Interface variants of a minibinder against D,D-heptose 1,7-bisphosphate phosphatase

The target is D,D-heptose 1,7-bisphosphate phosphatase from Vibrionaceae.

Target sequence: MDLNRYELVIFDADGTLRECTVEGQFYPLAQGEWVLKGDVCNVLSEYDWTSKKFGIATNQPGISRGEFTEEVSLQLLNDMVIGVFGFLPDKEAIQFCPHAIDGECECRKPAGGMLKRIIAHFGVEPASTVFVGDRLKDKIAAESASCDFIWVHDLANVSFKS

Starting binder sequence, the first reference: GKKIIFNKIREVEKELAEYIDKPDYFELKSSLEKMEKEGVKEEELEKLIKMYRKLAEWYKDPNVEELAAKLIKLAEKLR

Predicted starting complex, target first:
């Protein structure tokens, strides 16, 4: 799968670009609790991200659960993005949803709100956009936003085939 | 009493776990465990029922819809 066919590439965070290193925990709450996914980052390093539009769409329910602050969550996301891409995209291209399942929102995946906001920010067509994720909710969110979806494991698998 | 209802809810939640992402299942499991330990409060019960309803809406899968409806009926018996 060649990401150069898309005008906009959006990524999930946890399980896609980073892994939580704390056993029994699905997302990091602090520095030192995560690492970049090396195989994925190796594939992505073959692209020139200075010439591509990209963003992040991630559920961060630890915020509403009081497990960490929005400030800390965003700092962890920014460090991840810099680690993968070498720089930050437009602020509006990093979208996170702080809500638990019972929260009132249109942003929490599998809803498509975060993807729609990034697409609207860049002014591109949904059909020229791809969302890269690792969970069923990511695929459903992409379908809701009318953009393509790639499983992160297929991205790495395509790299191994080459 | 209510212990039997909690056990039935746990069994149906485990069945639901086959069709939803693990973090969503864990949120349901944690919410139920808290309610069983601390006692059934109306506001916490309403939140749990809302979580089941939201999952059915979000996943748009007949299995999730069926199991969520069953879970809502079981949860109503805790009132």
């Amino acid at each position: 799968m060649d990401l150069n066919r898309y005008e906009l590439v959006i990524f999930d965070a946890d399980g896609t670009l980073r892994e939580c290193t704390v056993e029994g925990q699905f997302y990091p709450l602090a520095q030192g609790e995560w690492v970049l996914k090396g195989d994925v980052c190796n594939v992505l390093s073959e692209y020139d991200w200075t010439s591509k539009k990209f963003g992040i769409a991630t559920n961060q329910p630890g915020i509403s659960r009081g497990e960490f602050t929005e400030e800390v969550s965003l700092q962890l996301l920014n460090d991840m993005v810099i680690g993968v891409f070498g720089f930050l995209p437009d602020k509006e291209a990093i979208q996170f949803c702080p809500h638990a399942i019972d929260g009132e929102c249109e942003c929490r995946k599998p809803a498509g709100g975060m993807l729609k906001r990034i697409i609207a920010h860049f002014g591109v067509e949904p059909a020229s956009t791809v969302f890269v994720g690792d969970r069923l909710k990511d695929k459903i969110a992409a379908e809701s936003a009318s953009c393509d979806f790639i499983w992160v494991h297929d991205l790495a698998n395509v790299s191994f085939k080459s | 009493g209510k212990k039997i209802i909690f056990n039935k809810i746990r069994e149906v939640e485990k069945e639901l776990a086959e069709y939803i992402d693990k973090p969503d299942y864990f949120e349901l499991k944690s919410s139920l465990e808290k309610m069983e330990k601390e006692g059934v409060k109306e506001e916490e019960l309403e939140k749990l029922i809302k979580m089941y309803r939201k999952l059915a809406e979000w996943y748009k899968d007949p299995n999730v819809e069926e199991l969520a409806a069953k879970l809502i009926k079981l949860a109503e018996k805790l009132r």

All structures and outcomes are computed rather than measured, with each effect judged by comparing predicted interfaces.

The predicted effect of E27I is to weaken binding. In the reference, Glu27 on the binder's second helix forms a salt bridge with target Arg108, rests against target Ile101 and hydrogen bonds to its backbone. The variant cannot be placed reliably, but isoleucine can make neither polar interaction, which probably accounts for the loss.

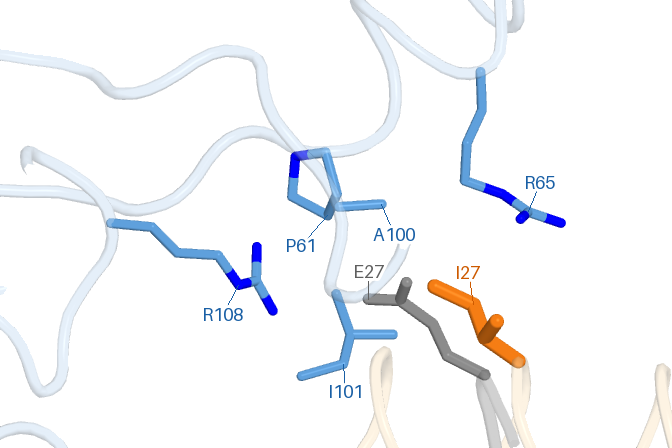
E27I, with the old side chain in gray, the new one in orange, and target residues including Arg65, Ile101 and Arg108 in blue. Dashes in these pictures mark polar contacts in a single prediction; the text counts only contacts that most of the models share.

Relative to the reference, E27W weakens the modelled association with the target. Its binding geometry is uncertain. Tryptophan offers ample nonpolar surface, but this apparently cannot replace a carboxylate that pairs with target Arg108 and accepts a backbone hydrogen bond.

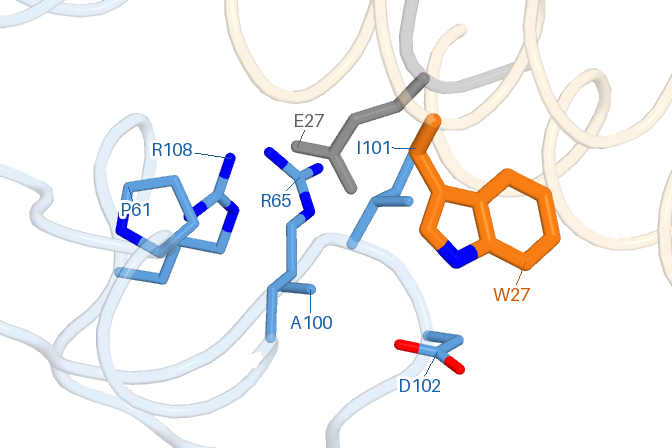
E27W beside target Arg65, Ile101, Asp102 and Arg108.

Y59I seems to hurt binding in the prediction. Tyr59, on the binder's third helix, lies against target Leu136 in the reference. No dependable arrangement emerges for the variant, though the shorter, branched isoleucine may fail to reach a surface that the ring covers.

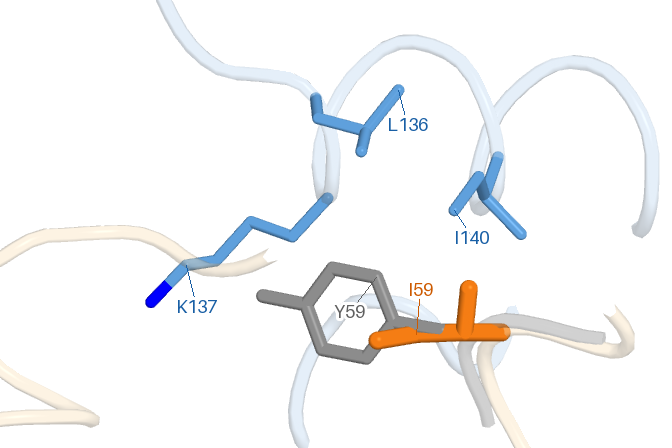
Y59I overlaid on the reference pose, with target Leu136, Lys137 and Ile140.

With D21R, predicted binding weakens sharply. Asp21, in a binder loop, sits against target Arg135, Leu136 and Lys137 and hydrogen bonds to the backbone of the latter two. The variant's contacts are unresolved. Arginine probably forfeits those bonds while bringing a long, positive side chain to an already basic patch.

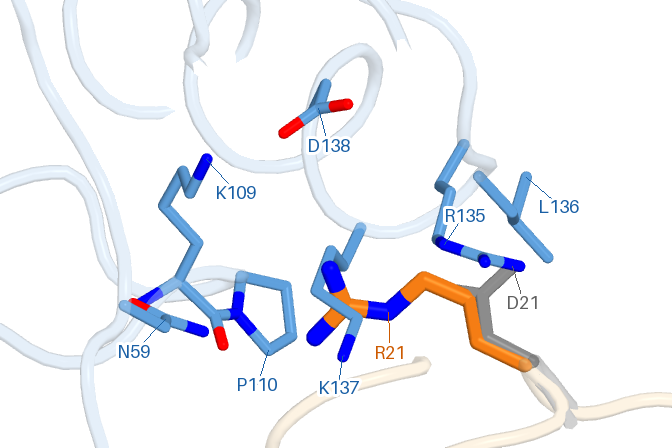
D21R overlaid on the reference pose, with target Arg135, Leu136, Lys137 and Asp138.

Carrying E27R, the binder is expected to bind far worse than the reference. The edit reverses the charge that pairs with target Arg108. Although the complex is too uncertain to inspect, repulsion would explain why this replacement costs more than the uncharged isoleucine or tryptophan.

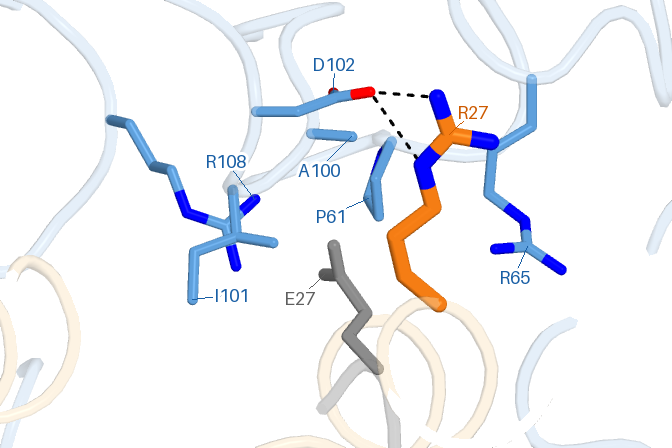
E27R near target Arg65, Ile101 and Arg108.

The computed effect of D24F is to weaken binding greatly. Asp24, on the binder's second helix, touches target Ile101 and forms salt bridges with both Arg108 and Lys137 of the target. The variant has no well-defined placement, plausibly because a bulky, neutral ring leaves both charges without their shared partner.

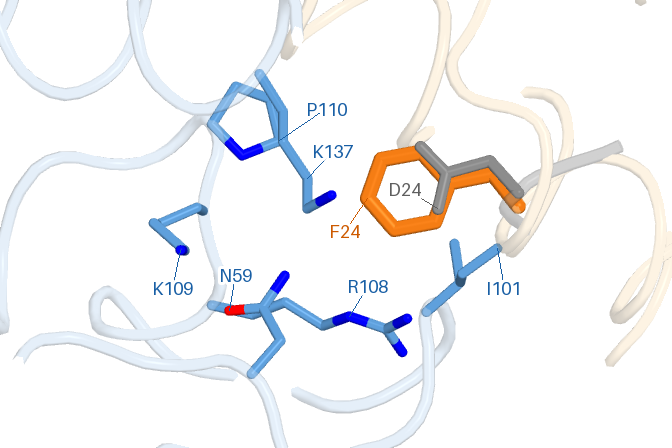
D24F among target Ile101, Arg108, Pro110 and Lys137.

Compared with the reference, F26D loosens the predicted association. Binder Phe26, on the second helix, lies against the target's own Phe26. Where the aspartate would sit is unclear, but a small charged group is presumably a poor companion for an aromatic ring.

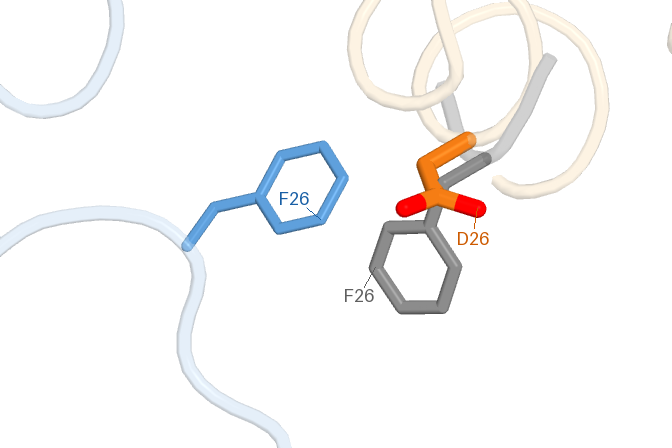
F26D in the binder, with target Phe26.

K54A appears to harm modelled binding. Lys54, on the binder's third helix, only grazes target Ile101 and Gly103, and the variant yields no trustworthy pose. These marginal contacts do not explain the result.

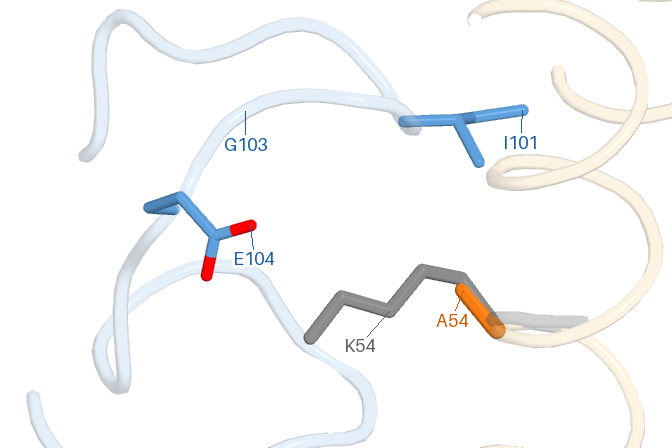
K54A overlaid on the reference pose, with target Ile101, Gly103 and Glu104.

With K47L, computed binding weakens. Binder Lys47, also on the third helix, makes only glancing contact with target Asp102, and the leucine variant cannot be positioned with confidence. Lost attraction to that acidic residue may contribute, though the contacts alone do not settle it.

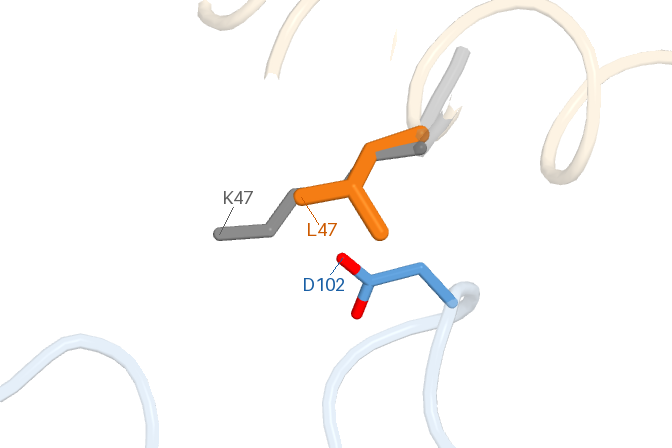
K47L next to target Asp102.

Carrying E27F, the binder is predicted to bind worse than the reference. The new contacts are again uncertain. Like isoleucine and tryptophan, phenylalanine cannot form the salt bridge to target Arg108, which suggests that binder position 27 needs negative charge more than nonpolar bulk.

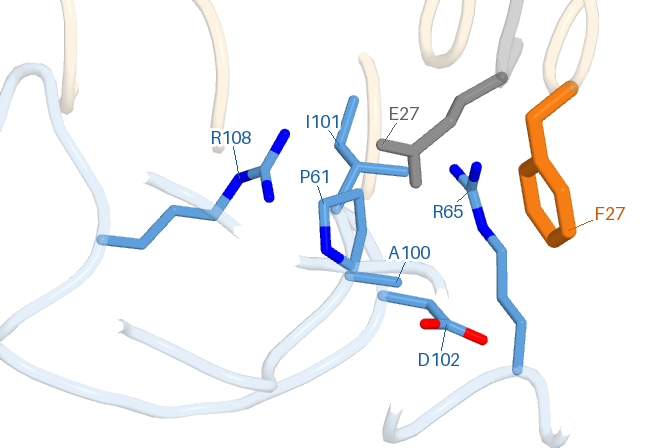
E27F beside target Arg65, Ile101 and Arg108.

The modelled effect of K22P is to strengthen binding. At the start of the binder's second helix, Lys22 touches only target Phe26, whereas proline lies against both Phe26 and Arg135 of the target. The benefit may come from removing a positive charge near that arginine while keeping nonpolar contact with the ring. K22P is carried forward into the reference.

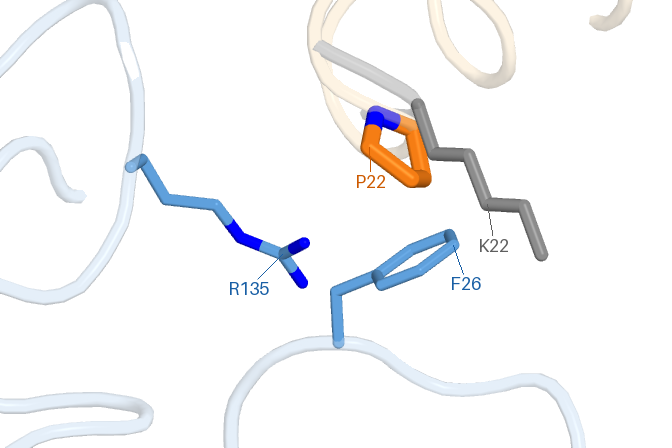
K22P with target Phe26 and Arg135.

Relative to this reference, M51S strengthens the predicted association. Met51, on the binder's third helix, rests on target Ile101 and Asp102. Serine keeps the first contact and hydrogen bonds to the backbone of Asp102. Elsewhere, binder Glu27 now meets target Ala100 and binder Leu28 meets target Ile101, suggesting that the smaller side chain lets this target loop settle closer. M51S joins the reference.

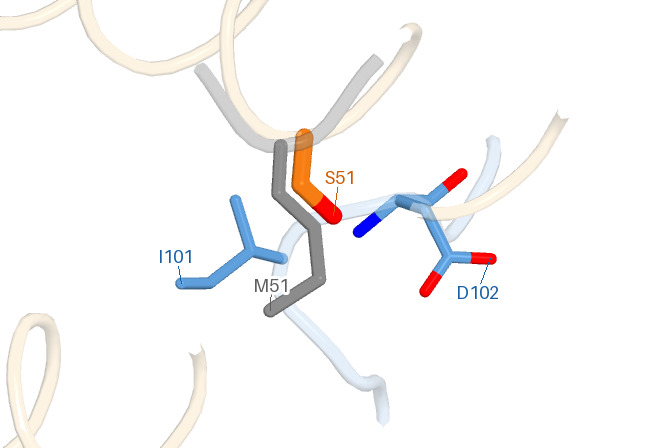
M51S with target Ile101 and Asp102.

W58Y seems to hurt computed binding. Trp58, on the binder's third helix, spans target Ile101, Arg108 and Pro110, while tyrosine reaches only Pro110. Binder Asp21 also loses its packing against target Leu136. A new hydrogen bond from binder Ser31 to target Arg65 apparently does not repay the lost coverage, and Trp58 is retained.

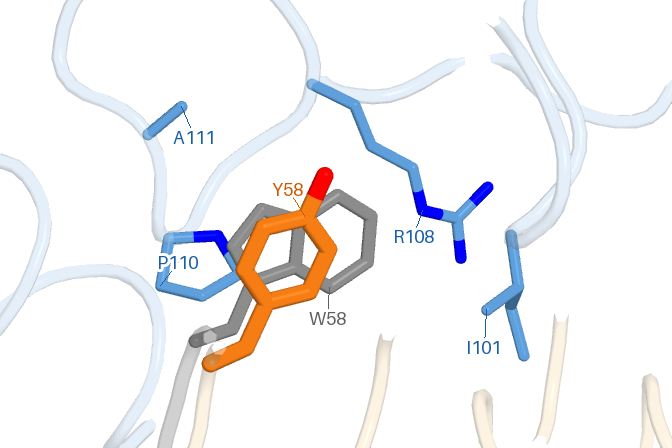
W58Y with target Ile101, Arg108, Pro110 and Ala111.

With S31D, predicted binding improves. Ser31, on the binder's second helix, scarcely reaches target Arg65, but aspartate forms a salt bridge with it, and binder Glu27 gains one to the same residue. The two carboxylates, a helical turn apart, probably hold the arginine together. S31D is kept in the reference.

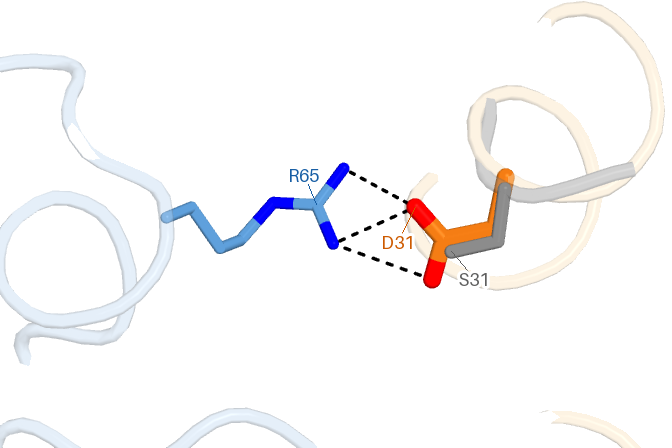
S31D with target Arg65.

Carrying P22F, the binder is expected to bind about as well as the reference. Phenylalanine keeps proline's contact with target Phe26 but loses the one with target Arg135. That second contact may matter little, or the larger ring may compensate for it. Pro22 stays in the binder.

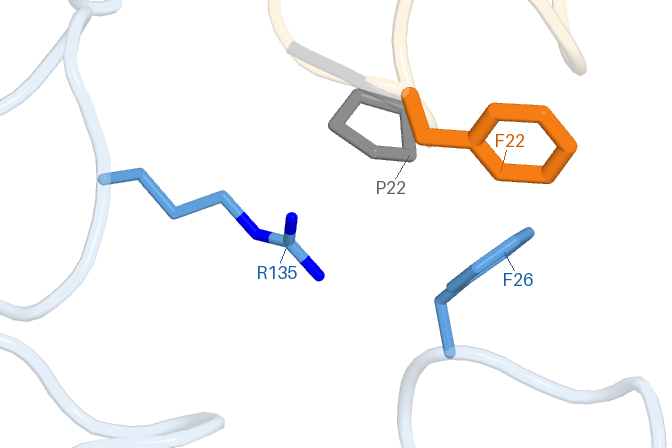
P22F with target Phe26 and Arg135.

The predicted effect of P22Y is to leave binding much as it is. Tyrosine likewise touches target Phe26 without reaching target Arg135, and its hydroxyl brings no evident advantage. Binder position 22 thus appears to accept several uncharged rings, and the reference is unchanged.

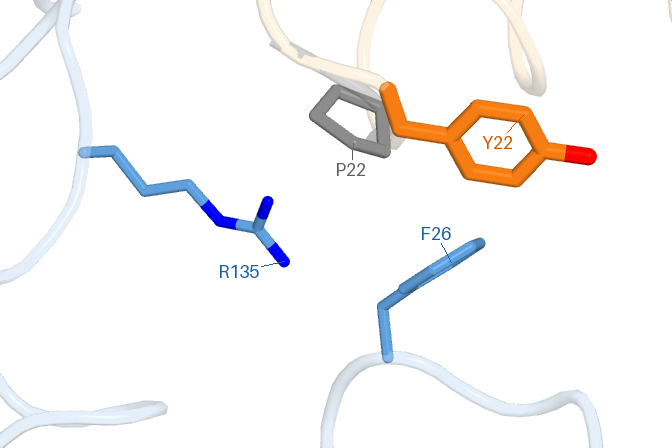
P22Y with target Phe26 and Arg135.

The best design overall carries K22P+M51S+S31D and is predicted to bind far better than the start, with a confidently modelled interface.

Final binder sequence: GKKIIFNKIREVEKELAEYIDPPDYFELKSDLEKMEKEGVKEEELEKLIKSYRKLAEWYKDPNVEELAAKLIKLAEKLR

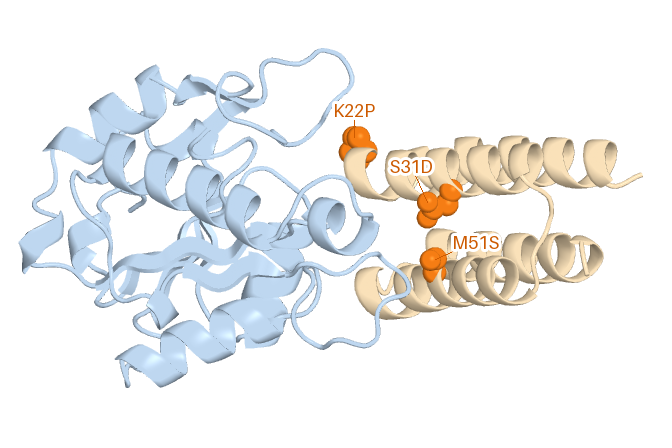
The whole final complex, with the target in pale blue, the binder in pale orange and the side chains changed by K22P+M51S+S31D as orange spheres.

The predictions favor a binder that meets this target's basic residues with carboxylates. Binder Asp24 pairs with target Arg108 and Lys137, binder Glu27 with target Arg65 and Arg108, and binder Asp31 with target Arg65. Binder Asp21 adds hydrogen bonds to the target backbone at Leu136 and Lys137. Where the target turns acidic, at Asp102 and Glu104, the binder presents lysines: Lys47 and Lys54 outperform the nonpolar replacements tried, and the untested Lys50 forms a salt bridge with target Glu104.

Around these charges, the predictions favor aromatic side chains at binder positions 26, 58 and 59. The first meets target Phe26, the second covers target Ile101, Arg108 and Pro110, and the third lies on target Pro110, Leu136 and Ile140. Binder position 22 takes proline, phenylalanine or tyrosine about equally. At binder position 51, small serine is preferred to methionine beside target Ile101, although its backbone hydrogen bond is absent from the final model. The changes to avoid are shrinking the aromatic residues at 26, 58 and 59 and, above all, replacing the acids at 21, 24 and 27 with positive or nonpolar side chains.